User: The target is a PLAT domain-containing protein from a Limisphaerales bacterium.

Target sequence: MAKLRKLKLSLKTGSEPFSGTDAHLYLVMVGPNAERVYRVPTKPGDLEVGKLDIYPAECPDGPEPEDIVSVLLINGMDGNNPAWRILWARLEAVDASGRSWLLADAMIERWLDSTDARAPLAFVPLRRPFAQLEVEDVVGPPVCQLTLIQ

Starting minibinder: MEEMIKIAEKFLDINEDDDIDEYIDDLNDLIKLLGKVKNPAQRRFIRYLLKKIYKLLKKESITDSDWKQIRAEARIIILLLKFLDNFKEFIKQ

Backbone model:
């Protein structure tokens, strides 16, 4: 199958007090032979309490769908108010052949933090099997780019 | 931490021709070494992944998908050990 070219990552931050974060956020796609760590290009004002943030982004060096075993979100735990509560995530993609995919649309409902009770990471539950969508170009024009961490 | 990473890296090449009992011994070694992971929530997360690998290795019939899952879970463990212990160094690129 063709490599992913672009993604649309949708993140819903919790409405509880202090759910928002100003920390860097990472999207990790893990396969049997490689992992890819991407920094999500968040801006000031993103990931605030109760907010939905949508990142239609170019995905450099994207995996093929069949090579994706797990997807994680990782909180960098930097910044002034780093703890983050995520309610849900949606991950849509377009591959190099132009096919549109729904990879994840799941409730997560976790604090991403570094305390005795909380870890700074969570799985994004994947839809299995991945749904090929009838919609042409589910991502649309990218407005940003995921930064591949090497 | 380097010791745990080296043991976990053995799992990146696991396949159906390998001696499963050797890998079970390696899993037990990793569980014993979890005390070196300082954060309790991170320890519990890694233990969860190790238990998943153990369950897959104990199946009566381990499928190709199971082998891929084992390798991927090992990559997550290695990523966590490197990232959570030394995050600033990991992301400086």
């Amino acid at each position: 199958m063709a490599k992913l070219r672009k993604l649309k990552l949708s993140l819903k931050t919790g409405s509880e007090p202090f759910s928002g974060t100003d920390a860097h956020l990472y999207l990790v796609m893990v396969g049997p032979n490689a992992e890819r760590v991407y920094r999500v290009p968040t801006k000031p004002g993103d990931l605030e309490v109760g907010k939905l943030d949508i990142y239609p982004a170019e995905c450099p060096d994207g995996p093929e769908p069949e090579d994706i075993v797990s997807v994680l979100l990782i909180n960098g735990m930097d910044g002034n108010n780093p703890a983050w509560r995520i309610l849900w995530a949606r991950l849509e993609a377009v591959d190099a052949s132009g096919r549109s995919w729904l990879l994840a649309d799941a409730m997560i409902e976790r604090w991403l933090d570094s305390t005795d009770a909380r870890a700074p990471l969570a799985f994004v539950p994947l839809r299995r099997p991945f749904a090929q969508l009838e919609v042409e170009d589910v991502v649309g024009p990218p407005v940003c780019q995921l930064t591949l961490i090497q | 931490m380097e010791e745990m990473i080296k043991i976990a890296e053995k799992f990146l090449d696991i396949n159906e021709d390998d001696d499963i009992d050797e890998y079970i011994d390696d899993l037990n070694d990793l569980i014993k070494l979890l005390g070196k992971v300082k954060n309790p929530a991170q320890r519990r997360f890694i233990r969860y992944l190790l238990k998943k690998i153990y369950k897959l290795l104990k199946k009566e019939s381990i499928t190709d998908s199971d082998w891929k899952q084992i390798r991927a879970e090992a990559r997550i463990i290695i990523l966590l050990l490197k990232f959570l212990d030394n995050f600033k160094e990991f992301i400086k690129q």

Every structure and binding outcome here is computed, not measured.

Binder L79, in helix 4, grazes target V28 and V37. Is L79G affinity-enhancing, affinity-reducing or affinity-neutral?

Expert: Strongly affinity-reducing, by prediction. No reliable bound arrangement emerges, perhaps because glycine removes side-chain contact and destabilises the helix. The starting design remains the current lead.

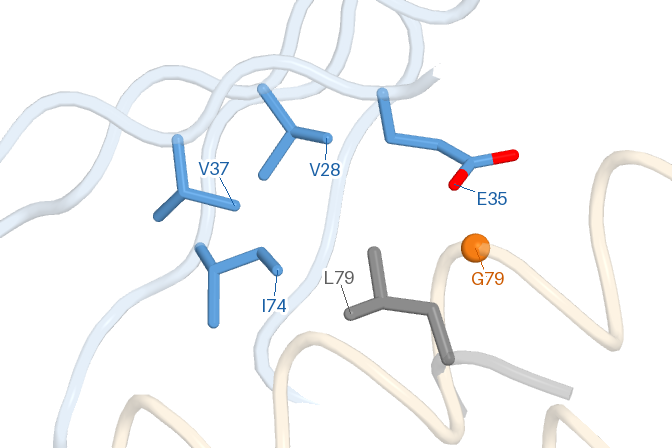
L79G, with the old side chain gray, the new residue orange, and target V28, E35, V37 and I74 blue. The close-ups each come from a single predicted structure, whose polar contacts are dashed; the text follows the consensus of the predictions, so the two can differ.

User: In helix 3, Q42 meets target P120 and L49 meets target F123. Should I expect Q42H/L49V to leave binding intact or alter it?

Expert: Expect it to improve; this design becomes the current lead. Both new residues make only light contact, but binder Y48 now reaches target F123, and binder A72 target G31. The benefit may therefore be indirect.

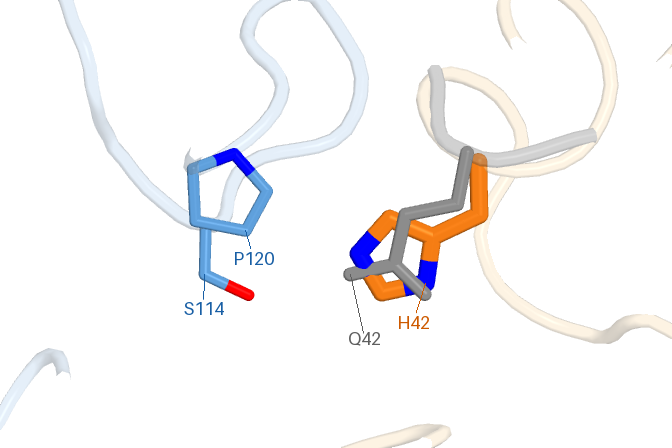
Q42H beside target S114 and P120.

User: Is A41S/K68M/R75F/E89D favourable? A41 hydrogen-bonds to target D116 through the backbone, and K68 touches target P32. R75 bonds to the target's P32 and N33 backbone and forms a salt bridge with its E35. E89 has no steady partner.

Expert: No, it is predicted to be highly unfavourable, with no dependable complex. Phenylalanine cannot reproduce arginine's polar bonds, a plausible cause, though the other changes may contribute.

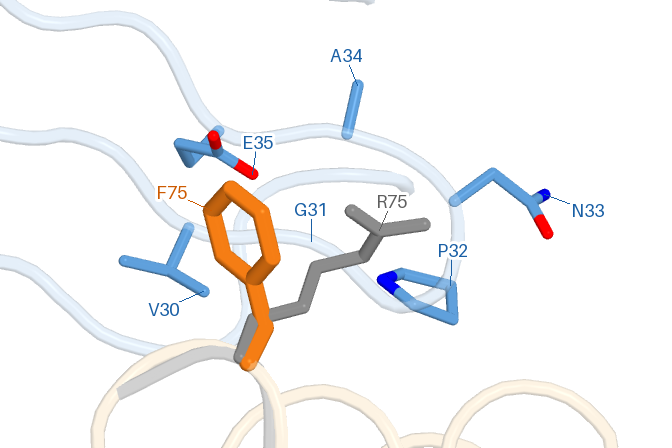
R75F laid onto the earlier pose, beside target V30 through E35.

User: Say the binder carries P40K/A41V/I76T/I91L. P40 and A41 meet the target's D116 loop, I76 its V30, L72 and F123, and I91 its Y26. Gain, loss or no real change?

Expert: A predicted loss. K40 and L91 lack steady contacts, T76 keeps only target F123, and binder positions 41 and 44 lose their hydrogen bonds to target D116. The cost may be spread across these sites.

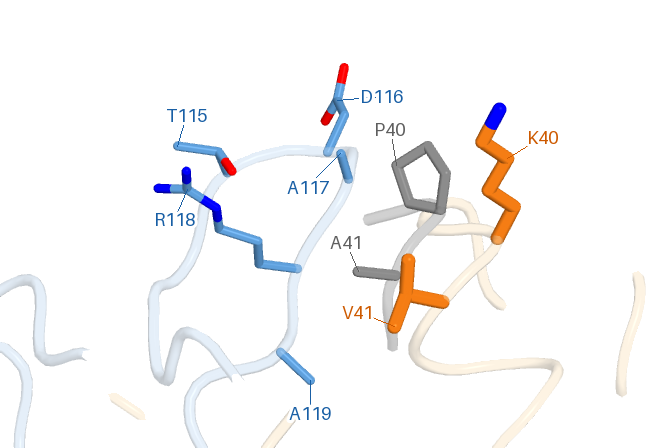
A41V and P40K beside target T115 through A119.

User: Would L79D/K82F/F83N/K92E loosen the hold? L79 brushes target V28 and I74, F83 rests on that same isoleucine, and K82 and K92 have no lasting contacts.

Expert: Yes, the modelled hold loosens greatly, leaving no trustworthy pose. Putting aspartate and asparagine against a hydrophobic patch probably costs hydration without repaying it.

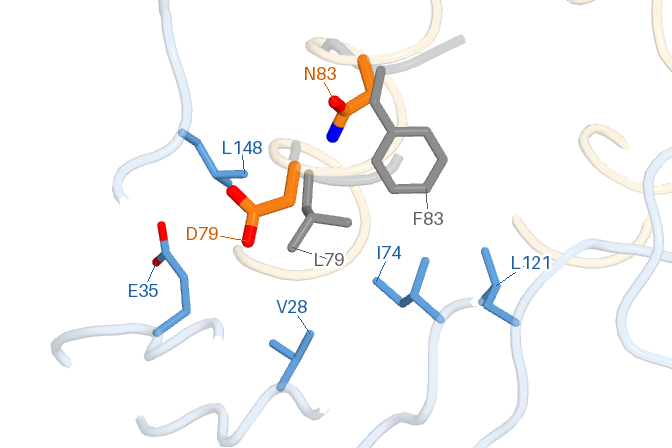
F83N and L79D laid onto the earlier pose, near target V28, E35 and I74.

User: H42 skims target S114 and P120, and F90 skims target I149. What's the effect of H42F/F90M?

Expert: Negative, and predicted to be strongly so. F42 engages target A119, P120 and L121, while M90 finds no steady partner. The pose shifts, losing the bond to target D116 and contacts with target L72 and Y26, which apparently outweighs the added packing.

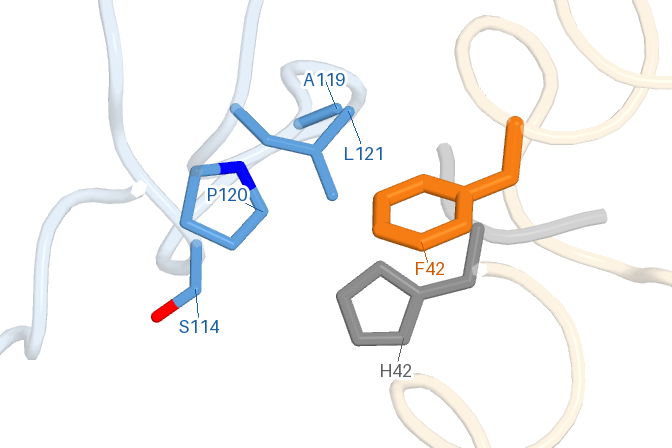
H42F beside target S114, A119, P120 and L121.

User: Categorise K51F/Q69E/E73N/I91L. K51 has no steady contact, Q69 meets target V69, E73 grazes target S70, and I91, in helix 5, meets target Y26.

Expert: Affinity-enhancing in the prediction, so this becomes the current lead. The changed positions keep the same partners. Binder V49 settles against target F123, while binder F87 leaves target Y26. These contacts don't explain the gain.

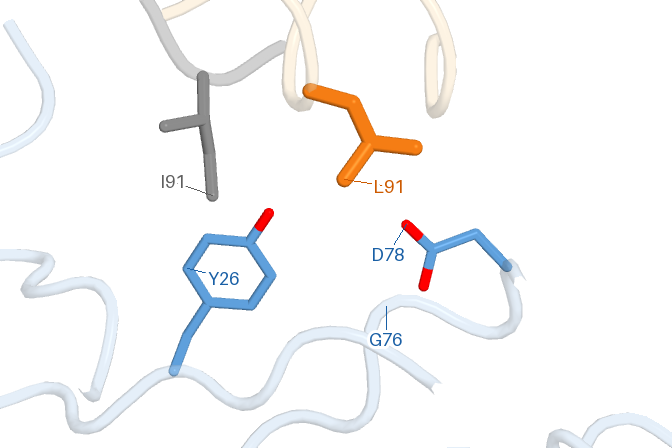
I91L near target Y26, G76 and D78, with the old binder laid onto the new pose.

User: L91 leans on target Y26. Should I expect L91N to leave binding intact?

Expert: Expect better binding, and a new current lead. N91 hydrogen-bonds to the target's Y26 and G76 backbone and touches its D78. A short amide seems to suit this partly polar site. Binder Q93 also gains a backbone bond to target R39.

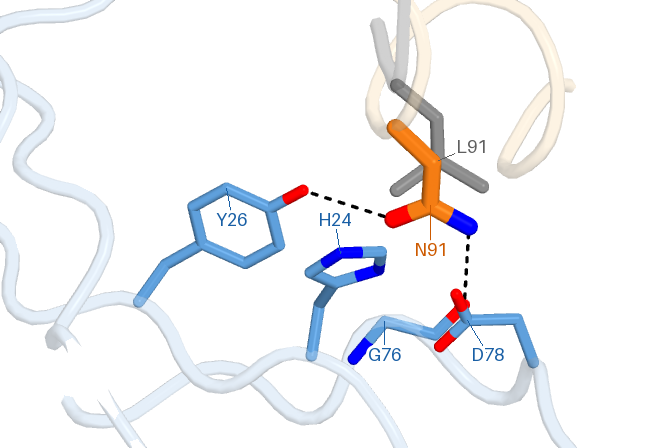
L91N among target H24, Y26, G76 and D78.

User: In helix 4, A72 sits against target G31 and V69, and L79 against target V37. Is A72G/L79V favourable?

Expert: No, the prediction is very unfavourable. G72 only brushes the target, and V79 meets target E35 instead of V37. Smaller residues with lower helix propensity may weaken this stretch in this design.

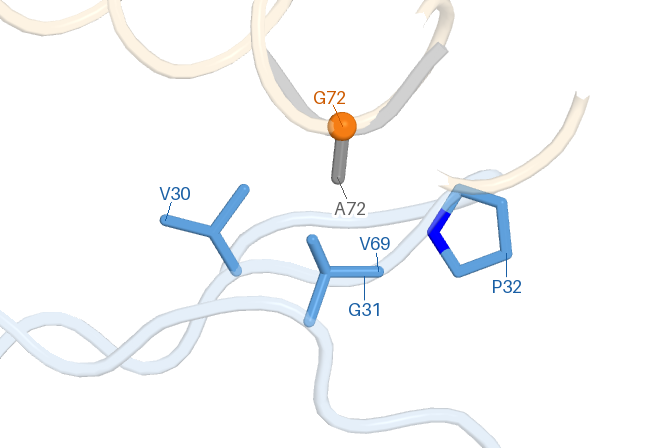
A72G beside target V30, G31, P32 and V69.

User: Say L79V goes in alone, replacing the leucine against target V37. Gain, loss or no real change?

Expert: A computed loss, though smaller. V79 touches target E35 and V37. The comparison suggests that A72G adds to the damage in the preceding design.

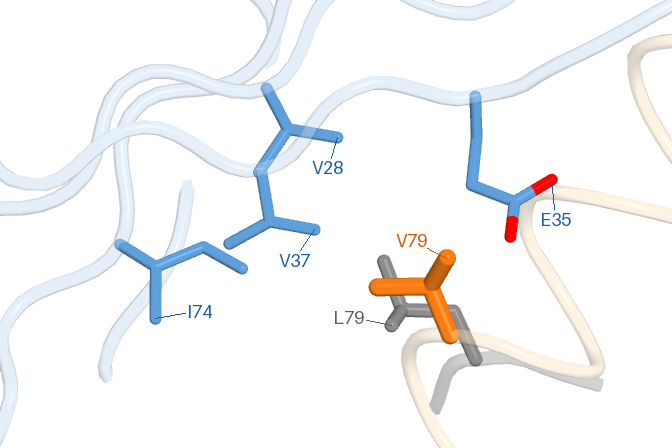
L79V near target V28, E35, V37 and I74.

User: Would R71Q/R75Q/L79Y/Q93V loosen the hold? R71 touches target P32, R75 bonds to that loop and target E35, L79 meets target V37, and Q93 contacts target R39 and I149.

Expert: Yes, the predicted hold loosens severely, with no convincing placement. Losing the salt bridge and crowding position 79 with tyrosine are both plausible causes.

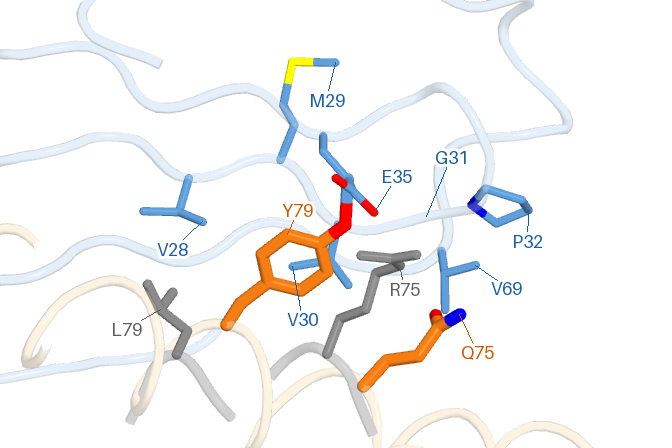
R75Q and L79Y near target V28, V30, P32 and E35.

User: What's the effect of V49Q/L84V/N91Q/Q93V? V49 meets target F123, L84 grazes target P120, N91 bonds to target Y26 and G76, and Q93 to target R39.

Expert: Negative, by a large predicted margin. Q49 still meets target F123, but binder Y48 lets go of it, and V84 has no steady partner. Q91 keeps only faint contacts, and V93 lies against target T147 and I149. The lost hydrogen bonds probably contribute.

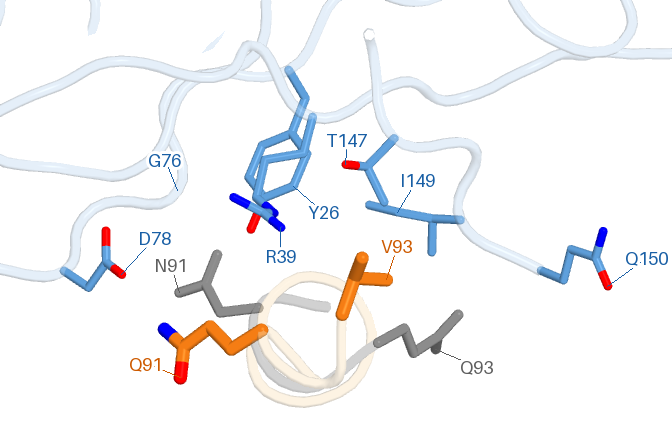
N91Q and Q93V near target Y26, R39, G76 and I149.

User: Categorise R75N/L80I/F87L/F90Q. R75 bonds to target P32, N33 and E35, L80 meets target L121, F87 target M77 and P120, and F90 target Y26.

Expert: Sharply affinity-reducing, as modelled, with no credible complex. Uncharged, short asparagine probably cannot replace R75, although this design doesn't isolate that change.

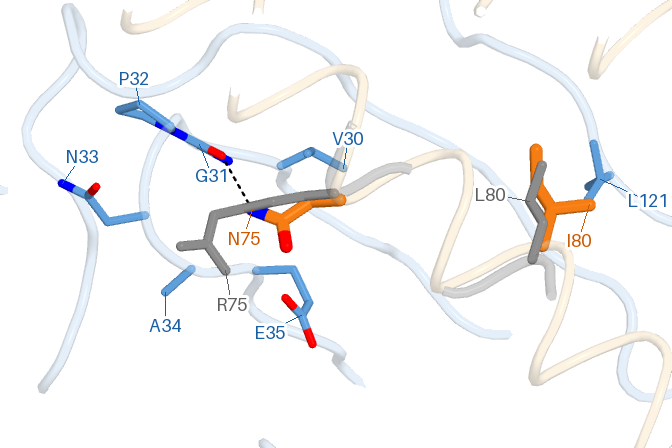
R75N and L80I near target P32, N33, E35 and L121.

User: Should I expect F87P/N91L to leave binding intact? F87 rests on target M77 and P120, and N91 bonds to target Y26 and G76.

Expert: Expect an improvement; this becomes the current lead. P87 has no steady contact, and L91 trades the hydrogen bonds for packing against target Y26. Binder F83 gains target P120, while binder F90 and K92 hydrogen-bond to target Q150 and I149, respectively. Proline may reposition the binder's tail, but the two changes aren't separated.

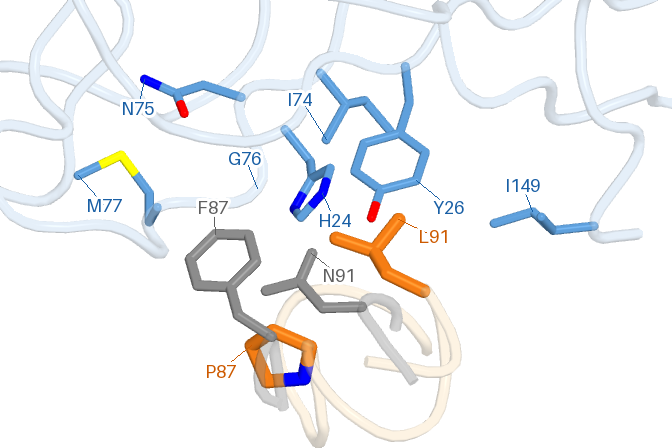
N91L and F87P near target Y26, G76, M77 and I149.

User: A41, in helix 3, shares a backbone bond with target D116 and nestles against target A117, R118 and A119. Is A41N favourable?

Expert: No, it is predicted to be unfavourable. N41 bonds to the backbone of target D116, A117 and R118, but binder P40 loses target D116, and binder F45 and I76 lose target L72. The extra bonds seem not to repay the lost packing.

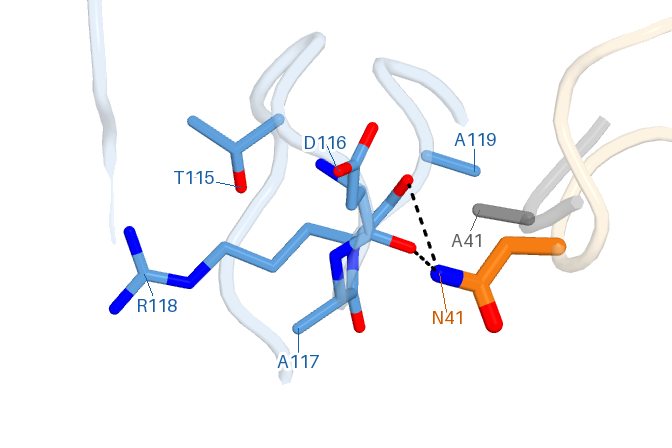
A41N beside target T115 through A119.

User: Say the binder carries P40K/A41E/A72L/L91F. P40 and A41 meet the target's D116 loop, A72 its G31 and V69, and L91 its Y26. Gain, loss or no real change?

Expert: A large predicted loss, with no well-defined pose. E41 may repel target D116, and L72 may be too bulky for the binder's close approach there.

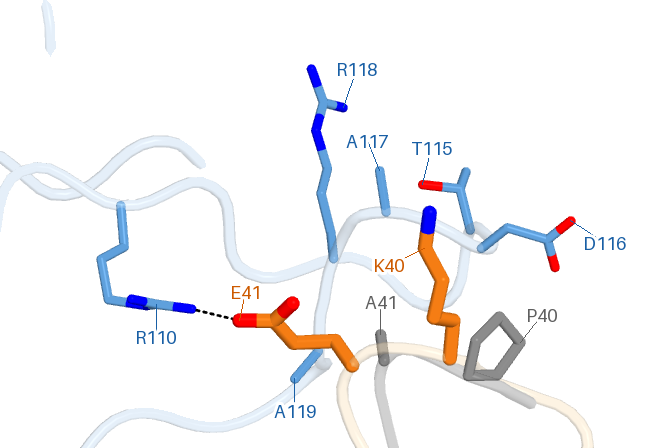
A41E and P40K near target R110, D116 and R118.

User: Would A41V/A72G/I76T/L79V loosen the hold? A41 meets the target's D116 loop, A72 its G31 and V69, I76 its V30, L72 and F123, and L79 its E35.

Expert: No, the predicted hold tightens, making this the current lead. V41 touches target R118 and A119, G72 makes light contact, T76 hydrogen-bonds to target S70, and V79 stays against target E35. Binder N39 gains bonds to the target's D116 and R118 backbone.

Each of these changes also appears in an earlier losing design. Shrinking three residues along one face of helix 4 together may allow a fit that partial trimming cannot, though the rest of the binder differs too.

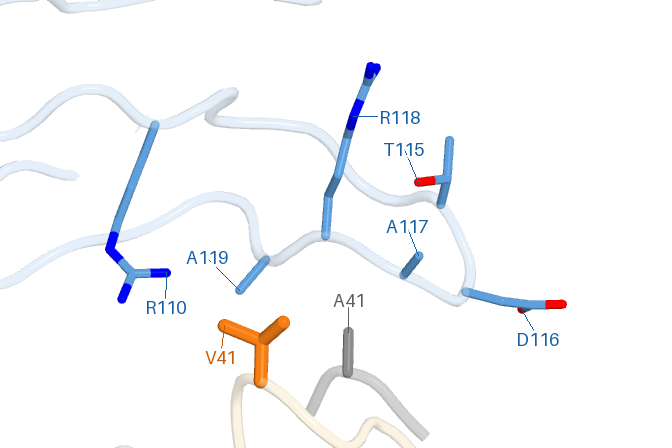
A41V beside target R110 and T115 through A119.

User: Which design is best overall?

Expert: That one, which is predicted to bind far better than the start. It carries A41V/Q42H/L49V/K51F/Q69E/A72G/E73N/I76T/L79V/F87P/I91L.

Final sequence: MEEMIKIAEKFLDINEDDDIDEYIDDLNDLIKLLGKVKNPVHRRFIRYVLFKIYKLLKKESITDSDWKEIRGNARTIIVLLKFLDNPKEFLKQ

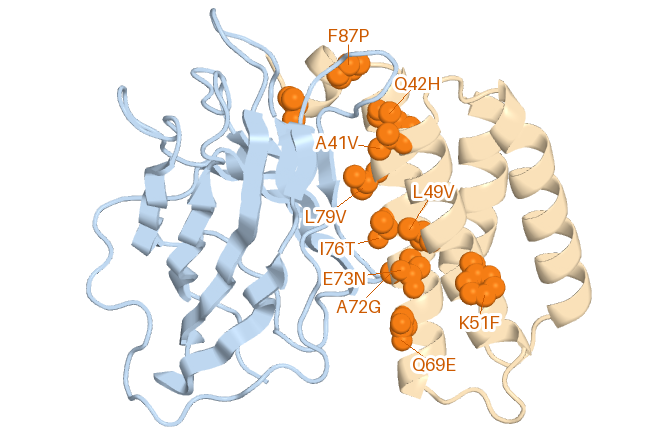
The whole final complex, with the target pale blue, the binder pale orange and side chains that differ from the start as orange spheres.

User: What does this target want from a binder?

Expert: The predictions favour hydrophobic packing flanked by polar anchors. Binder F45, V49, L80 and F83 cover the target's strand residues L72, I74, L121 and F123. Binder R75 grips the target's P32 loop and pairs with its E35, while binder N39 bonds to the target's D116 loop.

They also favour compact, nonpolar alanine or valine at binder position 41, a small residue at 72, and leucine or asparagine at 91, facing target Y26. Binder G72, T76 and V79 are favoured as a group alongside V41, with threonine's hydroxyl meeting target S70.

Avoid glycine at binder position 79. Replacing R75, putting charge at 41 or 79, and adding bulk at 72 also look risky, though that evidence comes from combined changes. Be wary, too, of new hydrogen bonds that come at the expense of packing elsewhere.